# Designing a minibinder against a DUF86 domain-containing protein

Target, a DUF86 domain-containing protein from the Microgenomates group: MAIDKNLIKAKLEELKTAIRKIENMDLTMEMILGDEDIQDLIDRRMQIAIESCIDISTHLSAGLELPRKEYASDVFLLLGENNILSNDIARKMAGAVGLRNILVHEYAEIDYKLAYSDLEAKLKDLKTFGRETIEFLEKH

Starting binder, 77 residues: DDRRRRRRRRRARLRRLLRRQLALAQAYDISEAFERAREIVREESDPHVRRPLIYIIMFLFSATLTDDDFRRLMALQ

A model of the two together, with the target as the first chain:
Amino acid sequence: MAIDKNLIKAKLEELKTAIRKIENMDLTMEMILGDEDIQDLIDRRMQIAIESCIDISTHLSAGLELPRKEYASDVFLLLGENNILSNDIARKMAGAVGLRNILVHEYAEIDYKLAYSDLEAKLKDLKTFGRETIEFLEKH
Amino acid sequence: DDRRRRRRRRRARLRRLLRRQLALAQAYDISEAFERAREIVREESDPHVRRPLIYIIMFLFSATLTDDDFRRLMALQ
Repeated sequence: MAIDKNLIKAKLEELKTAIRKIENMDLTMEMILGDEDIQDLIDRRMQIAIESCIDISTHLSAGLELPRKEYASDVFLLLGENNILSNDIARKMAGAVGLRNILVHEYAEIDYKLAYSDLEAKLKDLKTFGRETIEFLEKH
Repeated sequence: DDRRRRRRRRRARLRRLLRRQLALAQAYDISEAFERAREIVREESDPHVRRPLIYIIMFLFSATLTDDDFRRLMALQ
């Protein structure tokens, strides 16, 4: 099965939109720690962003006929091993997805200081994933 | 039923071990914290707990994880 570039571009727009919505909140850690409605909103928007990245990674892996992986984090690592993503971004994505899966699926109490103390850096990592994806599509 | 109880125990253990890894990251320099976090993974025998702990280390130490650190971590898989 060939890679469907239009599908990936649609998912990249979803990712971009989720990131923009988070950035438009102009959040500080004080705002996040002090407001449960803000917590709910950032959690949902981060979940949408990460799911878009998972969908992209799954489609890329399948379209390139790479081995199936049980954990979404391992799909990102596989893309790094195959030079589709830089190793740095692959590892950062694997970690972010892993933490999100553990905290969201296993129990509700997220340590917001741990999860979002470096929110700007996490958003930059998501943007870099998007850029590396586009660069890969342009070369292949 | 046993499945539900097992899942609940796994969640509680993951939460406790995650809090230990976070505390290590704040109490020690980054290199020492990483090694102690790896020890927590090495001591865990349940792969359904060990694999998520590996991904947590990738999250917590992502800025400083060298290729050698990564290989040593994945060897615990």

The site was a mostly helical face of the target. The binder's helix 3 lay across it, from target Y71 and D74, past G95, L99 and I102, to L114 and K122. Helix 1 reached target Y107, and helix 4 met target L77 and R91. All structures and affinities here are computed predictions, with no assay behind them.

Each step applied one or more mutations to the incumbent, the best binder so far, and was compared with it.

## Helix 3 and the surface beneath it

Step 1 was Y55K. Binder Y55 had rested against target Y71 and S73 and hydrogen-bonded to D74. Predicted affinity decreased sharply, and no reliable pose emerged. Although the acidic D74 was nearby, lysine may have paid too much for shedding water from its charge in a partly covered spot.

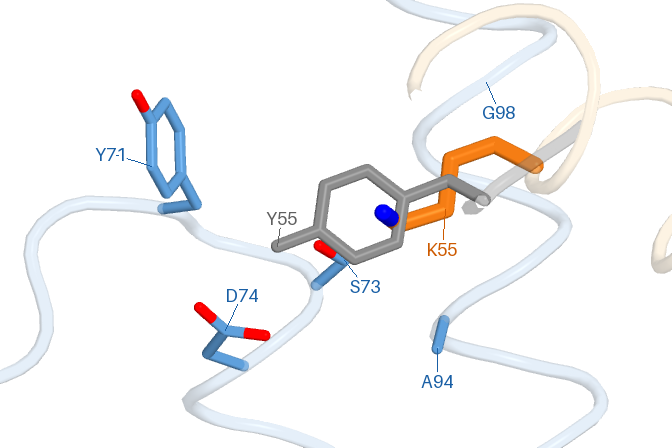
Y55K near target Y71, S73 and D74, with the old side chain in gray, the new one in orange and target residues in blue. In every panel, a dashed line is a polar contact in that particular model; the text goes by what most predictions agree on, which may be fewer bonds.

Step 2, Y55A, replaced the same tyrosine with alanine. This left predicted affinity about level, so the starting design remained the incumbent. A55 only grazed target S73, A94, G95 and G98, while binder P47 and H48 gained hydrogen bonds to target Y71 and E70, respectively. The tyrosine was evidently dispensable, which suggests that lysine's problem was what it introduced.

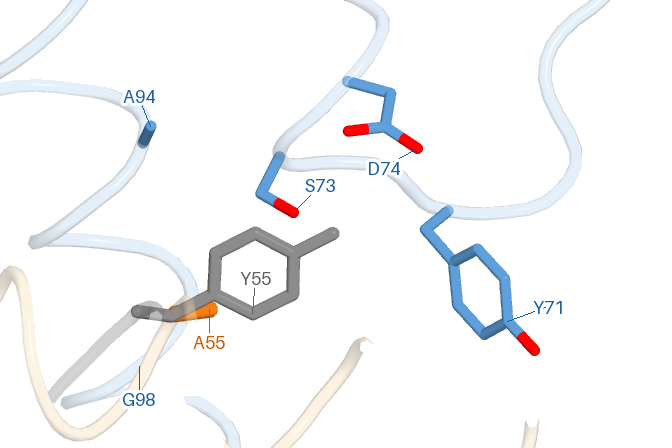
Y55A beside target Y71, S73, D74 and A94.

Step 3 combined Y55F, which removed the hydroxyl from that tyrosine, with F59W. Binder F59 had sat against target G95, L99, A115 and K122. Predicted affinity increased, and this variant became the incumbent.

F55 contacted target S73, L77 and A94. W59 kept G95, L99 and K122, reached M46 and A96, and hydrogen-bonded to the backbone of target A115, while its own backbone bonded to K122. Tryptophan offers a broader ring and an NH donor, which plausibly suited this pocket, although the two mutations were not separated.

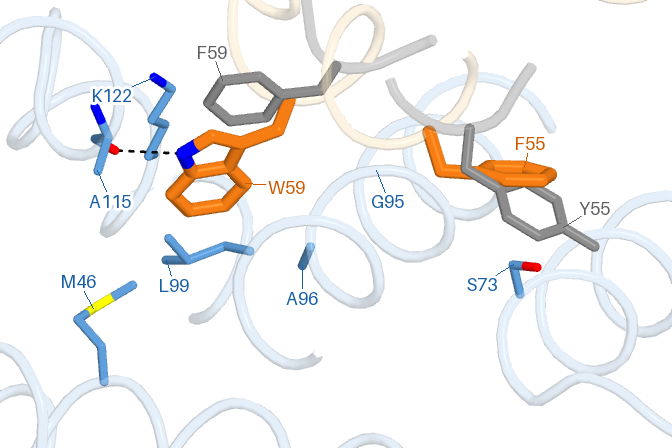
F59W and Y55F with target M46, S73, G95, L99, A115 and K122.

Step 4, W59E, put an acid in place of the tryptophan lying against target M46, L99 and K122. The result was a large decrease in predicted affinity, with no dependable pose. Glutamate probably could neither fill the largely nonpolar pocket nor stay hydrated within it.

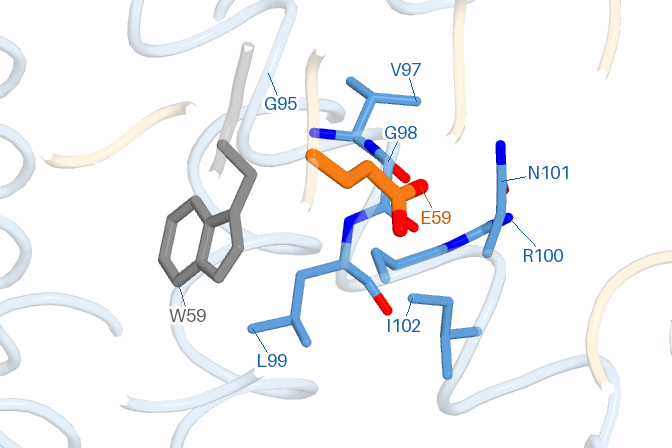
W59E laid onto the earlier design's pose, near target G95, G98, L99 and I102.

Step 5 paired R51K with L60S. Binder R51 had leaned on target Y71, hydrogen-bonded to S73 and formed a salt bridge with D74; L60 had touched target L114. Predicted affinity barely moved, and neither mutation was kept. K51 lost the S73 bond but preserved the other interactions, as another long cation might, and S60 still reached L114.

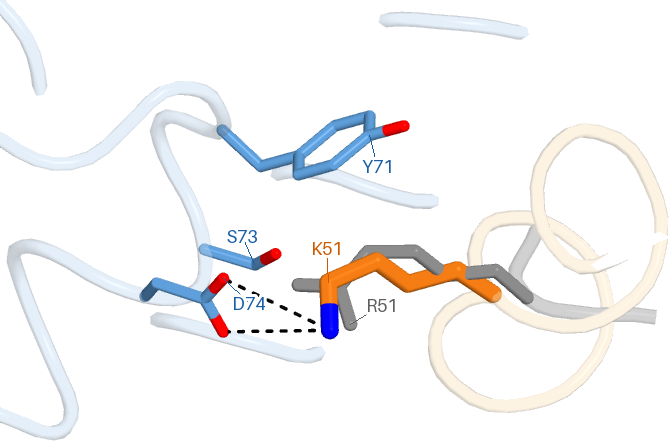
R51K beside target Y71, S73 and D74.

## The loop after helix 3 and the neighboring core

Step 6 was A63Q, at a binder loop position where alanine had only brushed target D118. An increase in predicted affinity made this the incumbent. Q63 lay against target D118 and A121 and hydrogen-bonded to D125. Its length and neutral amide likely let it reach this acidic edge and donate a bond without adding charge.

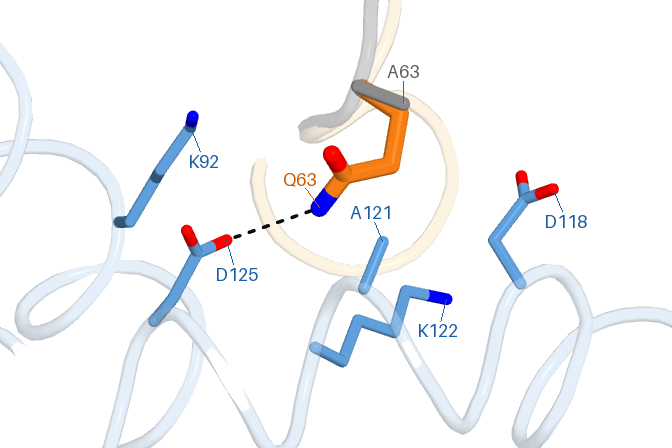
A63Q among target D118, A121, K122 and D125.

Step 7 introduced M58L and W59M. Binder M58 had contacted target R91, and W59 had filled the pocket between target M46, L99 and A115. Predicted affinity fell steeply.

L58 touched target A94 and G95 instead of R91. M59 retained G95, L99 and K122 but lost M46, A96 and the hydrogen bonds, and binder L60 came off target L114. Hydrophobicity alone may have been insufficient at 59, though the accompanying mutation left the cause uncertain.

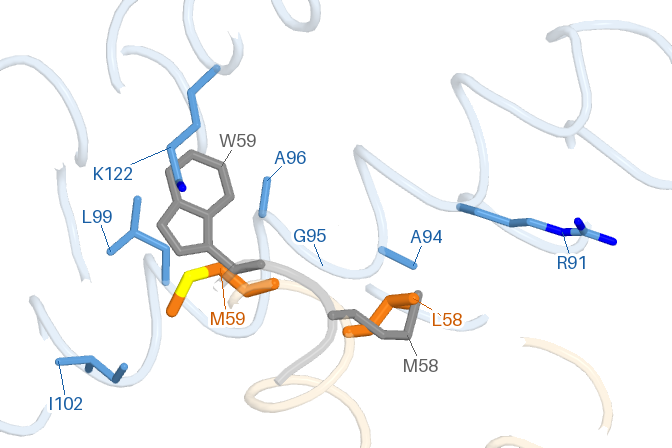
W59M and M58L with target R91, A94, G95, L99 and K122.

Step 8 combined R51Q, F55I and M58L. Binder R51 had engaged target Y71, S73 and D74, F55 had covered S73, L77 and A94, and M58 had met R91. With predicted affinity essentially unchanged, the incumbent stayed.

Q51 kept Y71 and the S73 hydrogen bond without the salt bridge, I55 touched S73, and L58 touched A94. Binder Q26 also gained a bond to target D111. The salt bridge thus seemed optional, and the tolerance of L58 here pointed to W59M as the likelier cause of the previous loss.

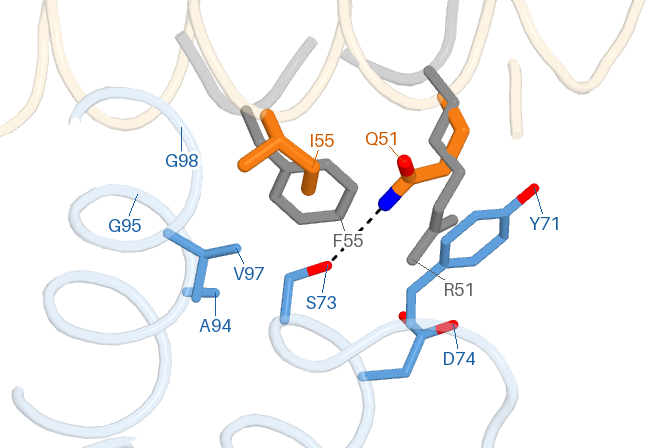
F55I and R51Q near target Y71, S73, D74 and A94.

## Helix 1, helix 4 and the periphery

Step 9 made L14Y and R15Y in helix 1, where the old residues had touched target Y107 and A108, respectively. Predicted affinity held about steady, and the pair was not adopted. Y15 still met A108, but Y14 only skimmed target G98, N101 and I102, and binder R11 lost Y107. The rings apparently found no snugger fit than the residues they replaced.

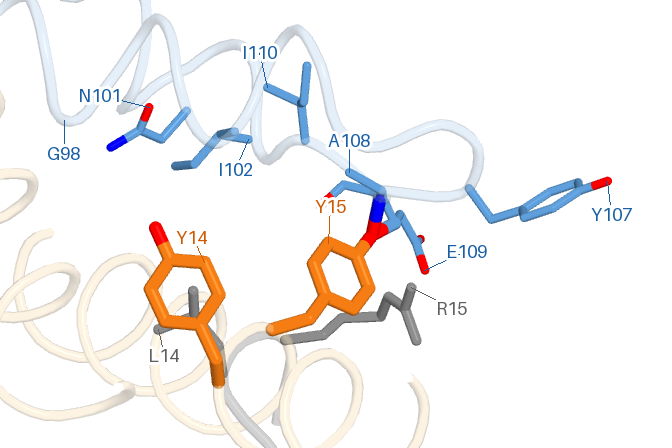
R15Y and L14Y near target I102, Y107 and A108.

Step 10 changed the C-terminus with A75G and Q77L. Binder A75 had no lasting target contact, and Q77 had scarcely reached target D74. There was no appreciable change in predicted affinity, so both were dropped. Neither new residue held a contact, consistent with a tail outside the interface.

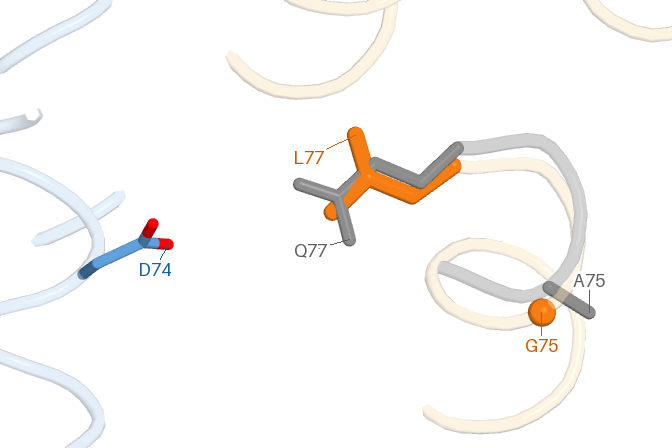
Q77L and A75G, with target D74.

Step 11 joined R51I to F70M. Binder R51 had made polar bonds to target S73 and D74, while F70 in helix 4 had rested on target L77 and R91. Predicted affinity decreased greatly, and the binder could not be placed reliably. Isoleucine cannot make those polar bonds, and methionine lacks a flat ring to lay against leucine and arginine. Either change, or both, could have been responsible.

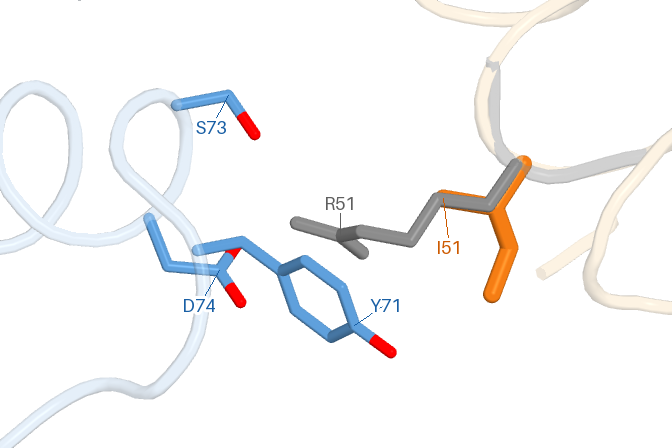
R51I laid onto the earlier design's pose, beside target Y71, S73 and D74.

Step 12, S45P, altered a binder loop residue with no persistent target contact. Predicted affinity was much the same, and the incumbent was retained. P45 also stayed clear of the target. Binder L18 picked up target I102 and A108, and Q26 bonded to D111, but these distant additions brought no evident benefit.

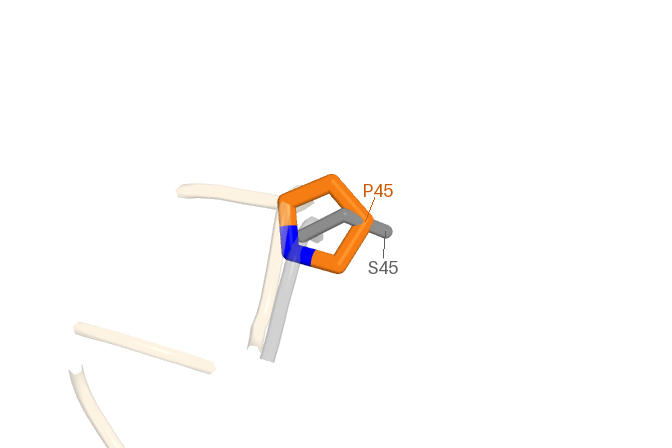
S45P, with no target residue close enough to be drawn.

## Helices 1 and 3 around target I102 and L114

Step 13 comprised R11Q, L14A and I56D. Binder R11 and L14 had both leaned on target Y107, and I56 had sat against target G98 and I102. A large decrease in predicted affinity followed, with no trustworthy pose. Aspartate against a nonpolar patch was a plausible cause, but the shorter side chains facing Y107 may have contributed.

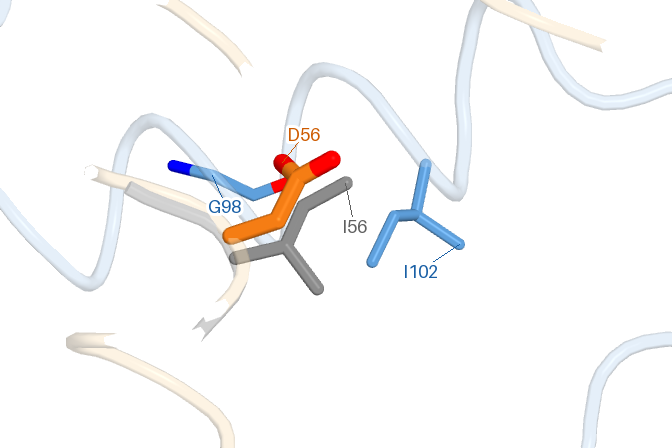
I56D beside target G98 and I102.

Step 14 comprised A25H, R38F and I56F. Binder A25 had touched target L114, R38 had no stable contact, and I56 had faced target G98 and I102. Predicted affinity rose, and all three mutations entered the incumbent.

H25 kept L114, and F38 remained away from the target. F56 now lay against target L99 and I102, while binder F55 lost target L77. A larger hydrophobe covering those aliphatic side chains was a reasonable explanation, but no variant isolated it.

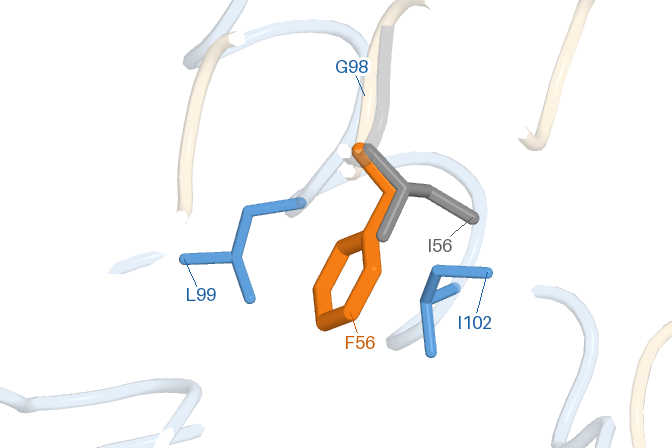
I56F against target G98, L99 and I102.

Step 15 put R51I together with W59E, replacing the binder's arginine at target S73 and D74 and its tryptophan at target M46, L99 and A115. Predicted affinity dropped far below the incumbent's, and no credible pose was found. W59E alone had already caused such a loss, so this revealed little about I51.

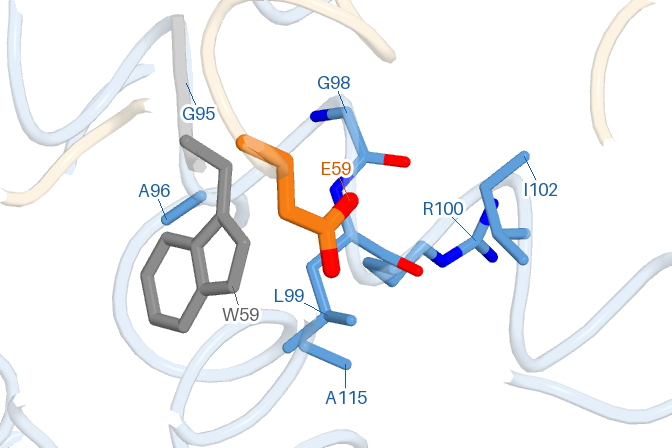
W59E laid onto the earlier design's pose, near target G95, L99, I102 and A115.

## The two ends of helix 3

Step 16 was S62A, in the binder loop where serine had lightly touched target K92 and K122. Predicted affinity stayed roughly where it was, and the mutation was not carried forward. Alanine made the same faint contacts, suggesting that the hydroxyl had contributed little.

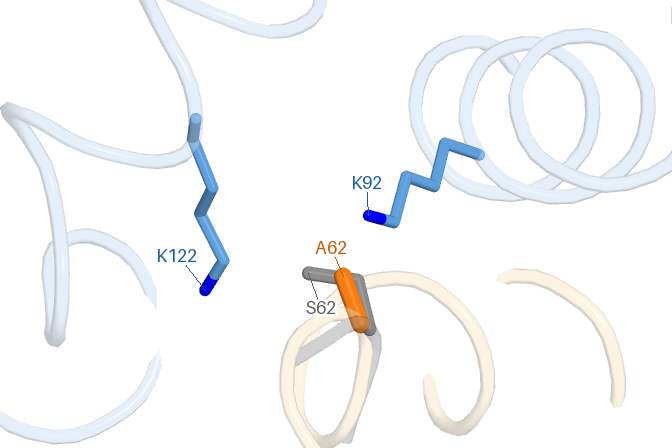
S62A near target K92 and K122.

Step 17 paired L22R with R51Y. Binder L22 had contacted target D111 and L114, and R51 had engaged target Y71, S73 and D74. The pair made little difference to predicted affinity and was set aside.

R22 kept only D111, although binder L24 took up contact with target L114 and H25 bonded to D111. Y51 rested on target Y71 and hydrogen-bonded to D74. Like lysine and glutamine, tyrosine seemed able to supply an adequate polar partner there.

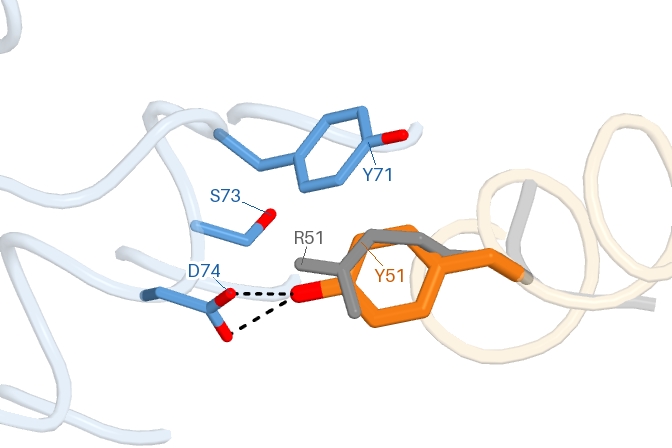
R51Y beside target Y71, S73 and D74.

Step 18 combined R51L with F70E, exchanging the binder's arginine at target Y71, S73 and D74 and its ring on target L77 and R91. Predicted affinity decreased markedly, and the pose shifted.

L51 now touched target L77, while E70 held no contact, despite the possibility of pairing with target R91. Binder L22, F55 and M58 lost target L114, S73 and R91, respectively, and helix 1 picked up target E70 and Y71. As in step 11, positions 51 and 70 changed together, so their effects could not be separated.

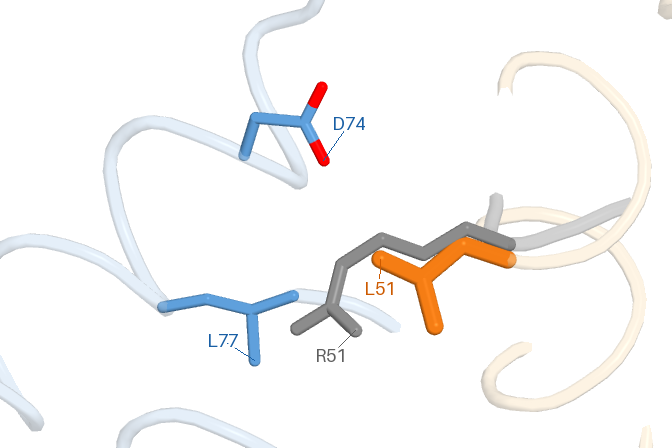
R51L near target D74 and L77, with the old binder laid onto the new pose.

## The whole interface

The best design came from step 14 and carried A25H, R38F, Y55F, I56F, F59W and A63Q. Its predicted affinity was far higher than the starting binder's, and its interface was modelled with confidence.

Final binder: DDRRRRRRRRRARLRRLLRRQLALHQAYDISEAFERAFEIVREESDPHVRRPLIFFIMWLFSQTLTDDDFRRLMALQ

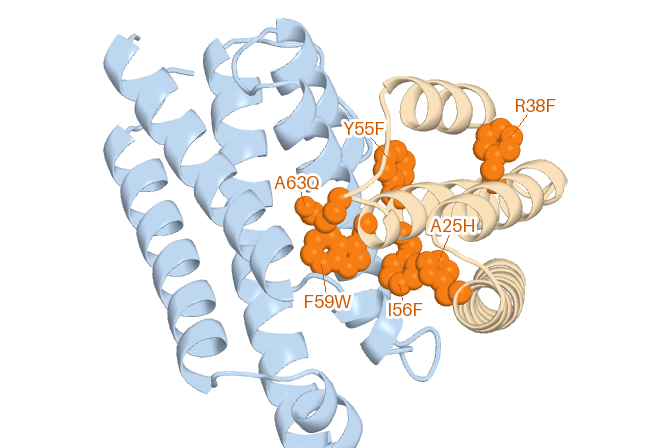
The final complex, with the target in pale blue, the binder in pale orange and side chains that differ from the start as orange spheres.

For this target, the predictions favored an interface centered on binder helix 3. Position 59 did best with tryptophan, which filled the pocket by target M46 and L99 and bonded to the A115 backbone. Position 56 appeared to suit a hydrophobe against target L99 and I102. Position 55 accepted aromatic or smaller nonpolar residues.

Around that core, the predictions favored glutamine at binder 63, reaching target D125, and a hydrogen-bond donor at 51, facing target S73 and D74. Phenylalanine at 70, against target L77 and R91, looked worth keeping, although it was only ever changed along with 51. Binder positions 45, 62, 75 and 77 seemed indifferent to the mutations tried.

The clearest things to avoid were lysine at binder 55 and glutamate at 59. Methionine at 59, aspartate at 56, and isoleucine or leucine at 51 were also suspect, though each appeared only alongside other mutations when predicted affinity decreased.